# Mutating a minibinder against a DUF3102 domain-containing protein

A tryptophan on one of the target's helices is the landmark of this binding site, which also spans neighbouring helices and loops. The target is a DUF3102 domain-containing protein from Acetobacteraceae, and the binder is a helical miniprotein of 76 residues. Nothing here is measured: all structures and binding effects are computed predictions.

Target sequence: MNRPEDYVREIDKLWAEAQKRFLTIGRYLRHAIQANKGEFESKILPQLPFGRAVAYQLREVAEAVESKRFKEAELPRSYSAAYYLTLIPEKQISLARSRGLVRPQAARSEIMRFLKELAPVNTSEVKRQELLTKRREQIMKRIAKLREEMAEIDQELGKVAAIEGEAEEVQA

Starting binder: GLSPKVQNAIYALARIKAQAASGELSDAETREKLEDVARKLLGDEVDDEELAMMDNKDLAQLVQPGIFDKAREEAQ

Modelled complex:
């Protein structure tokens, strides 16, 4: 197995097998959430290898298949790409199909780009501005911390330079 | 093999998990590092609204499939 197409074929096969497991997990999560109202997040979720966001994304993909919005065979193989597919409004699904977004090979980036084209600019831009502002504040805090560290280093270097300068003046 | 971008993401994820498990990193420090890996790996595919809803377990799961997706794109 030494040619590029052989590697692509094997990776594709393994990826398809992973999708089947994620969809099965999503079906279990759907039932677990329904059967354990009020206890799922306190008793089950903390023991899972993923958090709340991934758990509900997997549940949403399974729900889309169970409600027959999508056939299992046509879903993107990545659960994350499949999740973004479920965010497409029902009136826009026909357009998404015509653009080839409802197929196993569909990439997360293709679907996200399509969703951006649908979103109202003002609403999406306001949420984006809020998130960017928060990130900027986090970056500023990190810069301030690094500047404090540099000031401590500069202070120590200044102590060394002052000691050396005093010794030179005495010898002069 | 794999590109330096994908290799670096694999090594970074493994290092972060080990440091978190040993207690070397706090939850906040672990989040910062995982988010950095995700942003470098996904680039324009990053969804800030999604990340805001994710905890560290979610971020680790996002990064791992992202590595596979990038490796697959590079093999084509």
């Amino acid at each position: 197995m030494n040619r590029p197409e052989d590697y692509v074929r094997e990776i594709d096969k393994l990826w398809a097998e992973a999708q089947k497991r994620f969809l099965t997990i999503g079906r279990y999560l759907r039932h677990a959430i329904q059967a354990n109202k009020g206890e799922f997040e306190s008793k089950i979720l903390p023991q899972l290898p993923f958090g709340r966001a991934v758990a509900y994304q997997l549940r949403e993909v399974a729900e889309a298949v169970e409600s027959k919005r999508f056939k299992e065979a046509e879903l993107p193989r990545s659960y994350s790409a499949a999740y973004y597919l479920t965010l497409i409004p029902e009136k826009q699904i026909s357009l998404a199909r015509s653009r080839g977004l409802v197929r196993p090979q569909a990439a997360r980036s293709e679907i996200m780009r399509f969703l951006k084209e649908l979103a109202p600019v003002n609403t999406s831009e306001v949420k984006r501005q809020e998130l960017l502002t928060k990130r900027r504040e986090q970056i500023m805090k990190r810069i301030a911390k690094l500047r404090e560290e540099m000031a401590e280093i500069d202070q120590e270097l200044g102590k060394v330079a002052a000691i050396e300068g005093e010794a030179e003046e005495v010898q002069a | 093999g794999l590109s330096p971008k994908v290799q670096n993401a694999i090594y970074a994820l493994a290092r972060i998990k080990a440091q978190a498990a040993s207690g070397e990193l706090s939850d906040a420090e672990t989040r910062e590092k995982l988010e950095d890996v995700a942003r470098k790996l996904l680039g324009d595919e990053v969804d800030d609204e999604e990340l805001a809803m994710m905890d560290n377990k979610d971020l680790a799961q996002l990064v791992q499939p992202g590595i596979f997706d990038k490796a697959r794109e590079e093999a084509q």

In the starting model, the binder's fourth helix lays Pro65 and Phe68 against that tryptophan, target Trp15. Binder Lys57 and Asp58 meet the target backbone between Pro46 and Val54, while binder Glu45, Asp47 and Glu50 face the region around target Tyr84 and Arg108. Each design applies script-chosen mutations to the incumbent, the best binder so far, and is compared with it.

## Aspartate 55 to threonine, lysine 57 to valine

The binder bearing aspartate 55 to threonine and lysine 57 to valine is predicted to engage the target far less tightly than the incumbent does. No reliable pose emerges, and the starting binder stays. Its loop residue Asp55 only grazes the target, but Lys57 hydrogen-bonds to the backbone of target Pro46 and Leu48 and lies against Pro49 and Phe50. Valine's side chain cannot donate hydrogen bonds, making it the likelier cause.

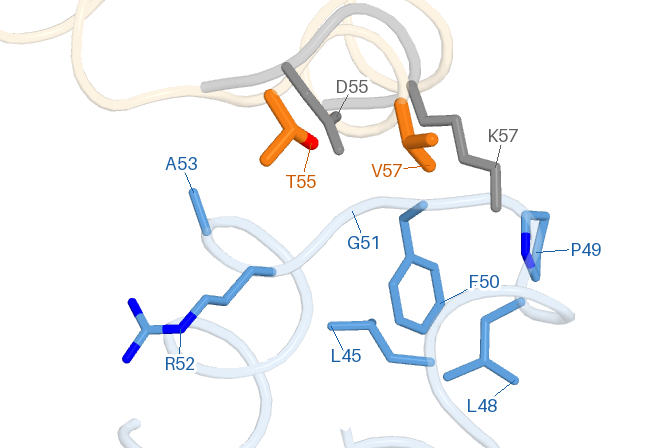
Lysine 57 to valine and aspartate 55 to threonine, overlaid on the earlier pose near target Leu48 to Arg52, with old side chains gray, new ones orange and target residues blue. Only one of the repeated predictions is pictured each time, with dashes for its possible hydrogen bonds; some don't hold up in repeat predictions, and the text doesn't count them.

## Glutamine 61 to aspartate, arginine 72 to aspartate

The variant with glutamine 61 to aspartate and arginine 72 to aspartate is predicted to show much weaker binding than the incumbent. It has no dependable placement and is dropped. Both positions lie on the fourth helix, where Gln61 skims target Pro49, Phe50, Val54 and Tyr79, and Arg72 hydrogen-bonds to target Gln105. Charge beside a largely nonpolar patch may be costly, as may losing arginine's reach.

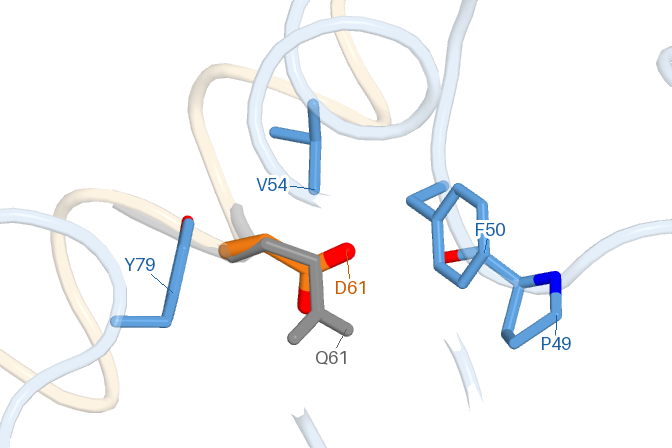
Glutamine 61 to aspartate, overlaid on the earlier pose beside target Pro49, Phe50, Val54 and Tyr79.

## Leucine 62 to alanine, alanine 75 to glutamate

With leucine 62 to alanine and alanine 75 to glutamate in place, the target is predicted to be engaged about as well as by the incumbent, which is retained. On the fourth helix, position 62 trades a glancing contact with target Arg108 for one with Tyr79, and position 75 loses its faint touch on target Pro4 and Val8. Binder Glu49 settles against target Leu131. Both mutated positions appear peripheral.

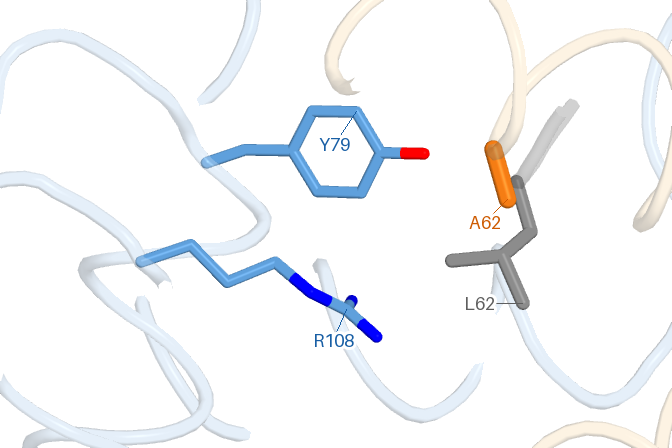
Leucine 62 to alanine, with target Tyr79 and Arg108.

## Alanine 28 to leucine, lysine 57 to arginine

The binder bearing alanine 28 to leucine and lysine 57 to arginine is expected to engage the target more tightly than the incumbent does, and takes its place. Position 28, on the second helix, makes no lasting target contact in either form. Arg57 keeps lysine's contacts and adds hydrogen bonds to the backbone of target Leu45 and Phe50, while binder Pro65 now rests on target Tyr79. Arginine's broad guanidinium group suits the carbonyls where a helix ends in a loop, although this pair cannot show which mutation brings the gain.

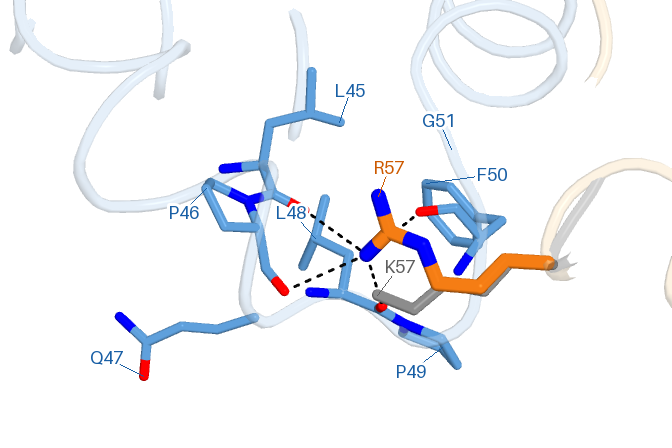
Lysine 57 to arginine beside target Leu45 to Gly51, with the old binder overlaid on the new pose.

## Aspartate 47 to valine, methionine 54 to aspartate

The variant with aspartate 47 to valine and methionine 54 to aspartate is expected to bind far more weakly than the incumbent. Its pose is uncertain, and it is set aside. Both are loop positions: Asp47 hydrogen-bonds to target Tyr84 and lies against it and Met112, while Met54 brushes target Ala53, Val54 and Gln57. Valine gives up a polar contact, and the new aspartate may disturb local packing.

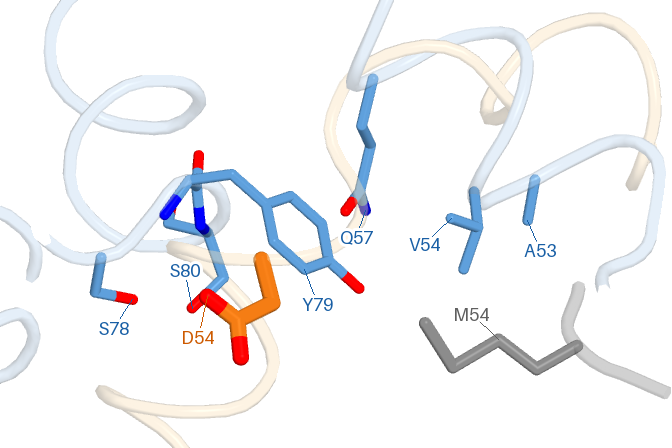
Methionine 54 to aspartate, overlaid on the earlier pose near target Ala53, Val54 and Gln57.

## Valine 46 to aspartate, methionine 53 to glutamine

With valine 46 to aspartate and methionine 53 to glutamine in place, predicted engagement is far worse than the incumbent's. No credible pose results, and neither mutation is kept. Loop residue Val46 only grazes target Met112, and third-helix Met53 only grazes target Ala53 and Gln138. Such slight contacts do not explain the loss.

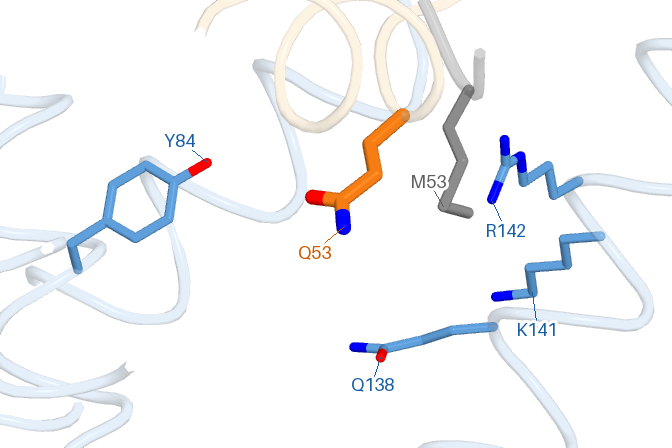
Methionine 53 to glutamine, overlaid on the earlier pose near target Tyr84, Gln138 and Arg142.

## Glutamate 50 to tyrosine, aspartate 58 to tyrosine

The binder bearing glutamate 50 to tyrosine and aspartate 58 to tyrosine is predicted to hold the target much less tightly than the incumbent does. It cannot be placed reliably and is discarded. Glu50, on the third helix, hydrogen-bonds to target Gln57 and Tyr84 and forms a salt bridge with Arg108. Asp58 bonds to the backbone of target Gly51, Ala53 and Val54, at the start of a helix, where free amide groups welcome a carboxylate. Bulky, neutral tyrosine probably reproduces neither arrangement.

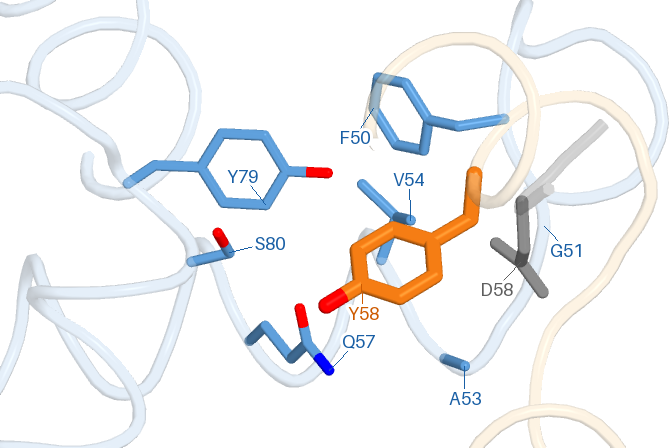
Aspartate 58 to tyrosine, overlaid on the earlier pose beside target Gly51, Ala53 and Val54.

## Leucine 28 to glutamate, arginine 57 to lysine

The variant with leucine 28 to glutamate and arginine 57 to lysine shows computed binding on par with the incumbent, so Leu28 and Arg57 remain. Glu28 makes a marginal contact with target Lys145. Lys57 gives up the bonds to target Leu45 and Phe50 but keeps those to Pro46 and Leu48. Either basic residue seems to serve, which cautions against crediting the earlier gain to arginine alone.

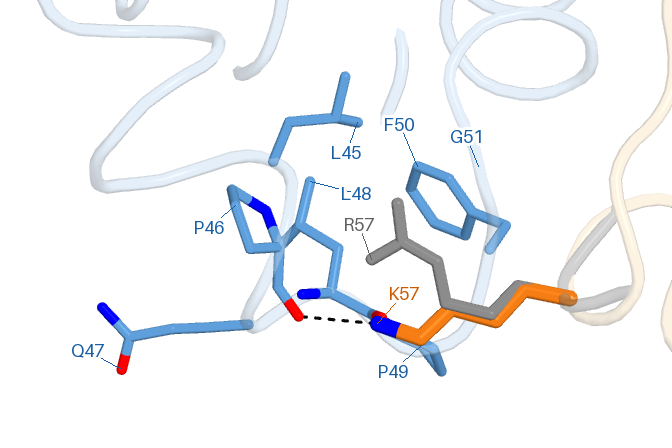
Arginine 57 to lysine beside target Leu45 to Gly51, with the old binder overlaid on the new pose.

## Glutamate 50 to arginine, alanine 52 to isoleucine

With glutamate 50 to arginine and alanine 52 to isoleucine in place, the target is expected to be engaged far worse than by the incumbent. The pose is unresolved, and the incumbent stands. Ala52, on the third helix, has no persistent target contact. Arginine at 50 removes the carboxylate serving target Gln57 and Tyr84 and could repel target Arg108, so it is the stronger suspect.

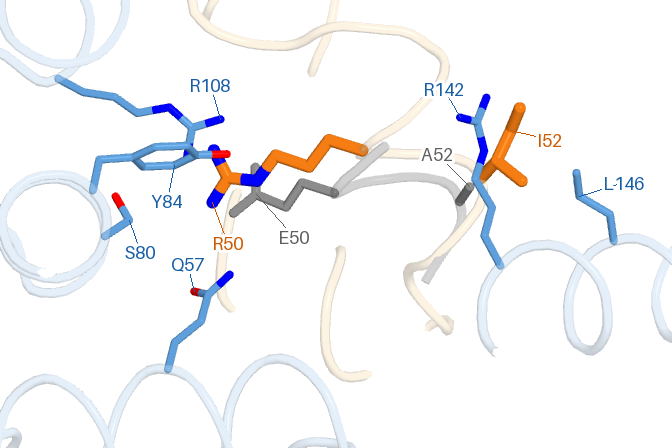
Alanine 52 to isoleucine and glutamate 50 to arginine, overlaid on the earlier pose near target Gln57, Tyr84 and Arg108.

## Arginine 31 to aspartate, arginine 57 to glutamine

The binder bearing arginine 31 to aspartate and arginine 57 to glutamine engages the target far less tightly than the incumbent in the prediction. It lacks a trustworthy pose and goes no further. Glutamine can donate hydrogen bonds, but may lack the length and charge to satisfy the target carbonyls around Leu48. Arg31, on the second helix, has no stable target contact, though reversing its charge could affect the binder's fold.

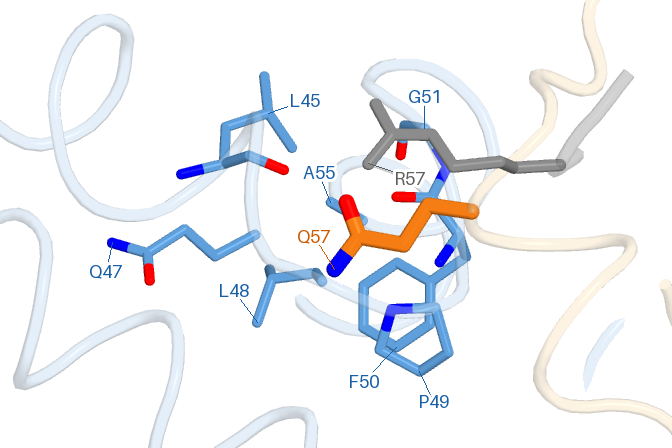
Arginine 57 to glutamine, overlaid on the earlier pose beside target Leu45, Leu48, Pro49 and Phe50.

## Arginine 57 to glutamate, leucine 62 to lysine

The variant with arginine 57 to glutamate and leucine 62 to lysine is predicted to bind much more weakly than the incumbent. With no convincing pose, it too is dropped. Glutamate would point negative charge at the target carbonyl oxygens that Arg57 bonds to. Leu62 only skims target Tyr79 and Arg108, but a lysine near that arginine might add repulsion.

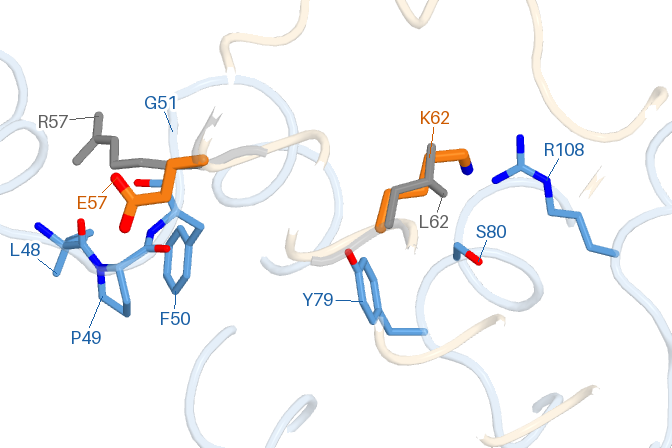
Arginine 57 to glutamate and leucine 62 to lysine, overlaid on the earlier pose near target Leu48, Phe50, Tyr79 and Arg108.

## Aspartate 48 to proline, arginine 57 to tyrosine

With aspartate 48 to proline and arginine 57 to tyrosine in place, computed engagement is far poorer than the incumbent's. No firm pose is found, and the incumbent stays. Tyrosine might lie against target Pro49 and Phe50, but its hydroxyl is unlikely to replace arginine's backbone bonds. Asp48 makes no consistent target contact, though proline could alter the start of the binder's third helix.

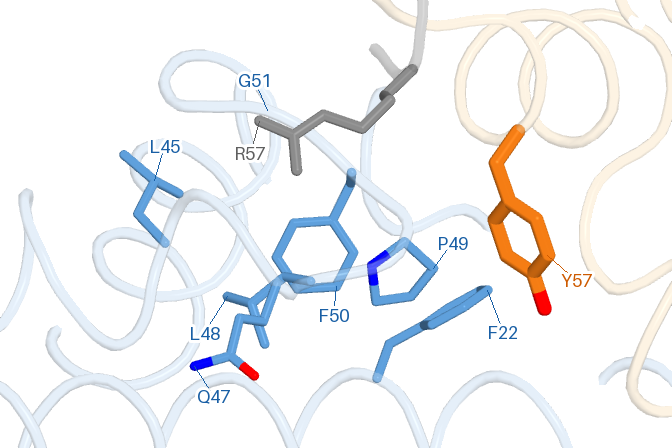
Arginine 57 to tyrosine, overlaid on the earlier pose beside target Leu48, Pro49 and Phe50.

## Methionine 53 to arginine, proline 65 to aspartate

The binder bearing methionine 53 to arginine and proline 65 to aspartate is predicted to engage the target far more tightly than the incumbent does, and replaces it. Arg53 merely brushes target Ala53. Where Pro65 only rested on target Tyr79, Asp65 also hydrogen-bonds to target Ser78 and Ser80 and to the backbone of Tyr79 and Ser80. A target helix begins here, offering hydroxyls and amides to a carboxylate.

Elsewhere, binder Asp44 and Glu45 form salt bridges with target Lys116 and Arg108, respectively, and Glu45 meets target Met112, while binder Asp47 leaves target Tyr84. The contacts point to Asp65 as the main contributor, but it is never tried alone.

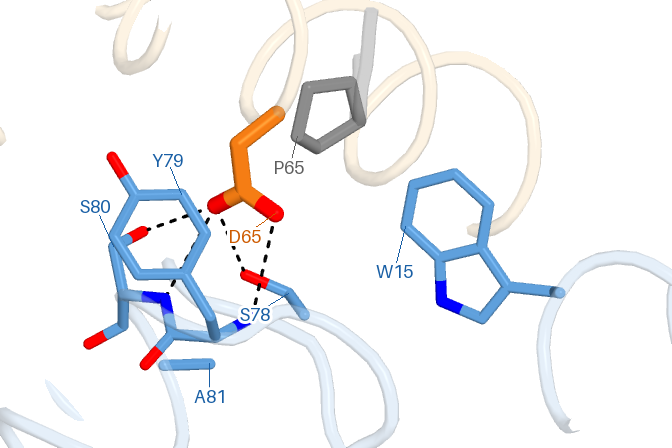
Proline 65 to aspartate, with target Trp15, Ser78, Tyr79 and Ser80.

## Glutamate 50 to arginine, glutamine 61 to leucine

The variant with glutamate 50 to arginine and glutamine 61 to leucine is expected to show far weaker binding than the new incumbent. Its placement is unreliable, and it is not kept. Leucine looks compatible with the nonpolar patch that Gln61 skims, including target Phe22 and Phe50. Arg50 again displaces the carboxylate bonded to target Gln57 and Tyr84, and a loss with a different partner mutation strengthens the case against it.

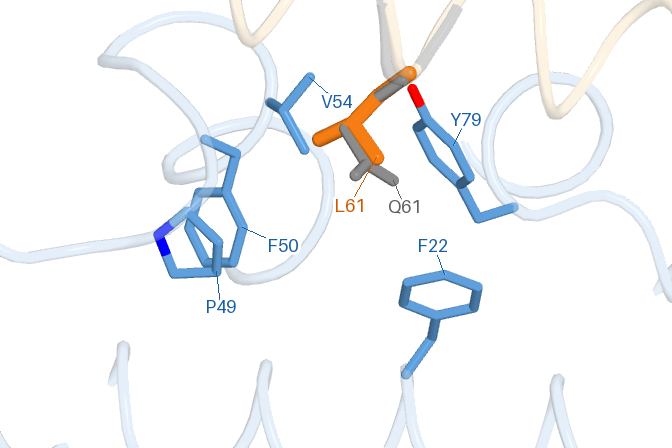
Glutamine 61 to leucine, overlaid on the earlier pose beside target Phe22, Phe50, Val54 and Tyr79.

## Aspartate 55 to histidine, arginine 72 to tryptophan

With aspartate 55 to histidine and arginine 72 to tryptophan in place, the target is predicted to be engaged much worse than by the incumbent. No clear pose appears, and both mutations are dropped. In the incumbent, Arg72 forms a salt bridge with target Asp12 and lies against Gln105, despite the like charge of target Arg77 nearby. Tryptophan cannot keep that bridge. Asp55 only grazes target Gly51, but both designs replacing it fare poorly, so it may also matter.

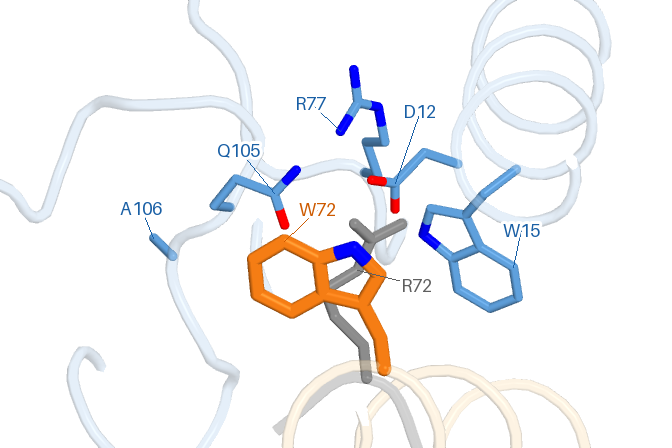
Arginine 72 to tryptophan, overlaid on the earlier pose near target Asp12, Trp15, Arg77 and Gln105.

## Arginine 57 to aspartate, lysine 70 to arginine

The binder bearing arginine 57 to aspartate and lysine 70 to arginine is expected to engage the target far less tightly than the incumbent does, and is set aside. Asp57 still lies against target Pro49 and Phe50 but loses the backbone hydrogen bonds, suggesting that packing alone is insufficient. Position 70, on the fourth helix, loses a faint contact with target Ser109.

Binder Asp44 and Arg72 also lose their salt bridges, and Asp69 leaves target Arg108. Restored hydrogen bonds from binder Glu45 to target Arg108 and from binder Asp47 to target Tyr84 apparently do not compensate.

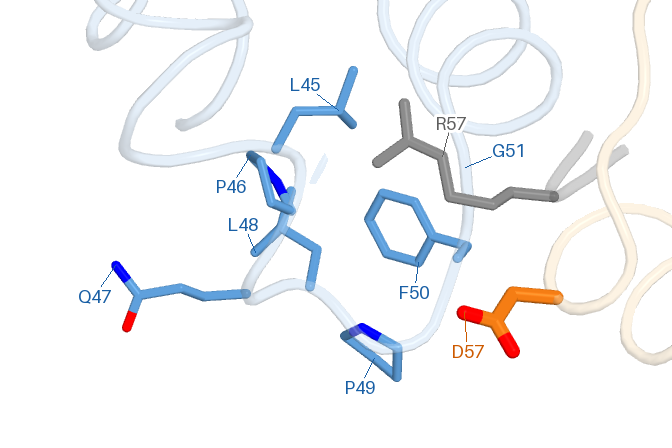
Arginine 57 to aspartate, beside target Leu45 to Gly51.

## The resulting binder

The best design carries alanine 28 to leucine, methionine 53 to arginine, lysine 57 to arginine and proline 65 to aspartate. It is predicted to bind far better than the starting binder, with a confidently modelled interface.

Final binder: GLSPKVQNAIYALARIKAQAASGELSDLETREKLEDVARKLLGDEVDDEELARMDNRDLAQLVQDGIFDKAREEAQ

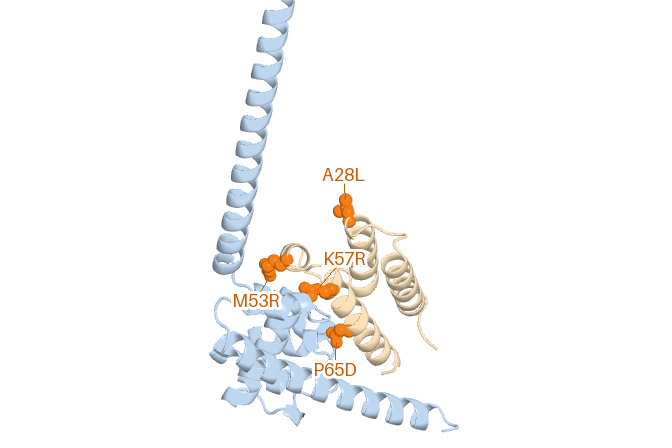
The whole final complex, with the target pale blue, the binder pale orange and the side chains that differ from the start as orange spheres.

## What this target wants from a binder

Above all, the predictions favor charged side chains matched to exposed target backbone. Binder position 57 wants arginine or lysine for the carbonyls between target Leu45 and Phe50. Positions 58 and 65 suit aspartate, whose short side chain reaches the helix starts near target Ala53 and Tyr79.

Around these anchors, the models favor binder Glu50 for target Gln57 and Tyr84, and binder Arg72 for target Asp12. Binder Asp44, Glu45 and Glu49 pair with target Lys116, Arg108 and Lys134, respectively, and binder Phe68 covers target Trp15, though these four residues are never mutated.

The predictions disfavor neutral or acidic residues at 57, arginine or tyrosine at 50, tyrosine at 58, and aspartate or tryptophan at 72. Positions 28 and 75 appear tolerant, but slight contact does not guarantee freedom, as the design changing 46 and 53 shows. Because every design changes two residues, each single-position preference remains an inference.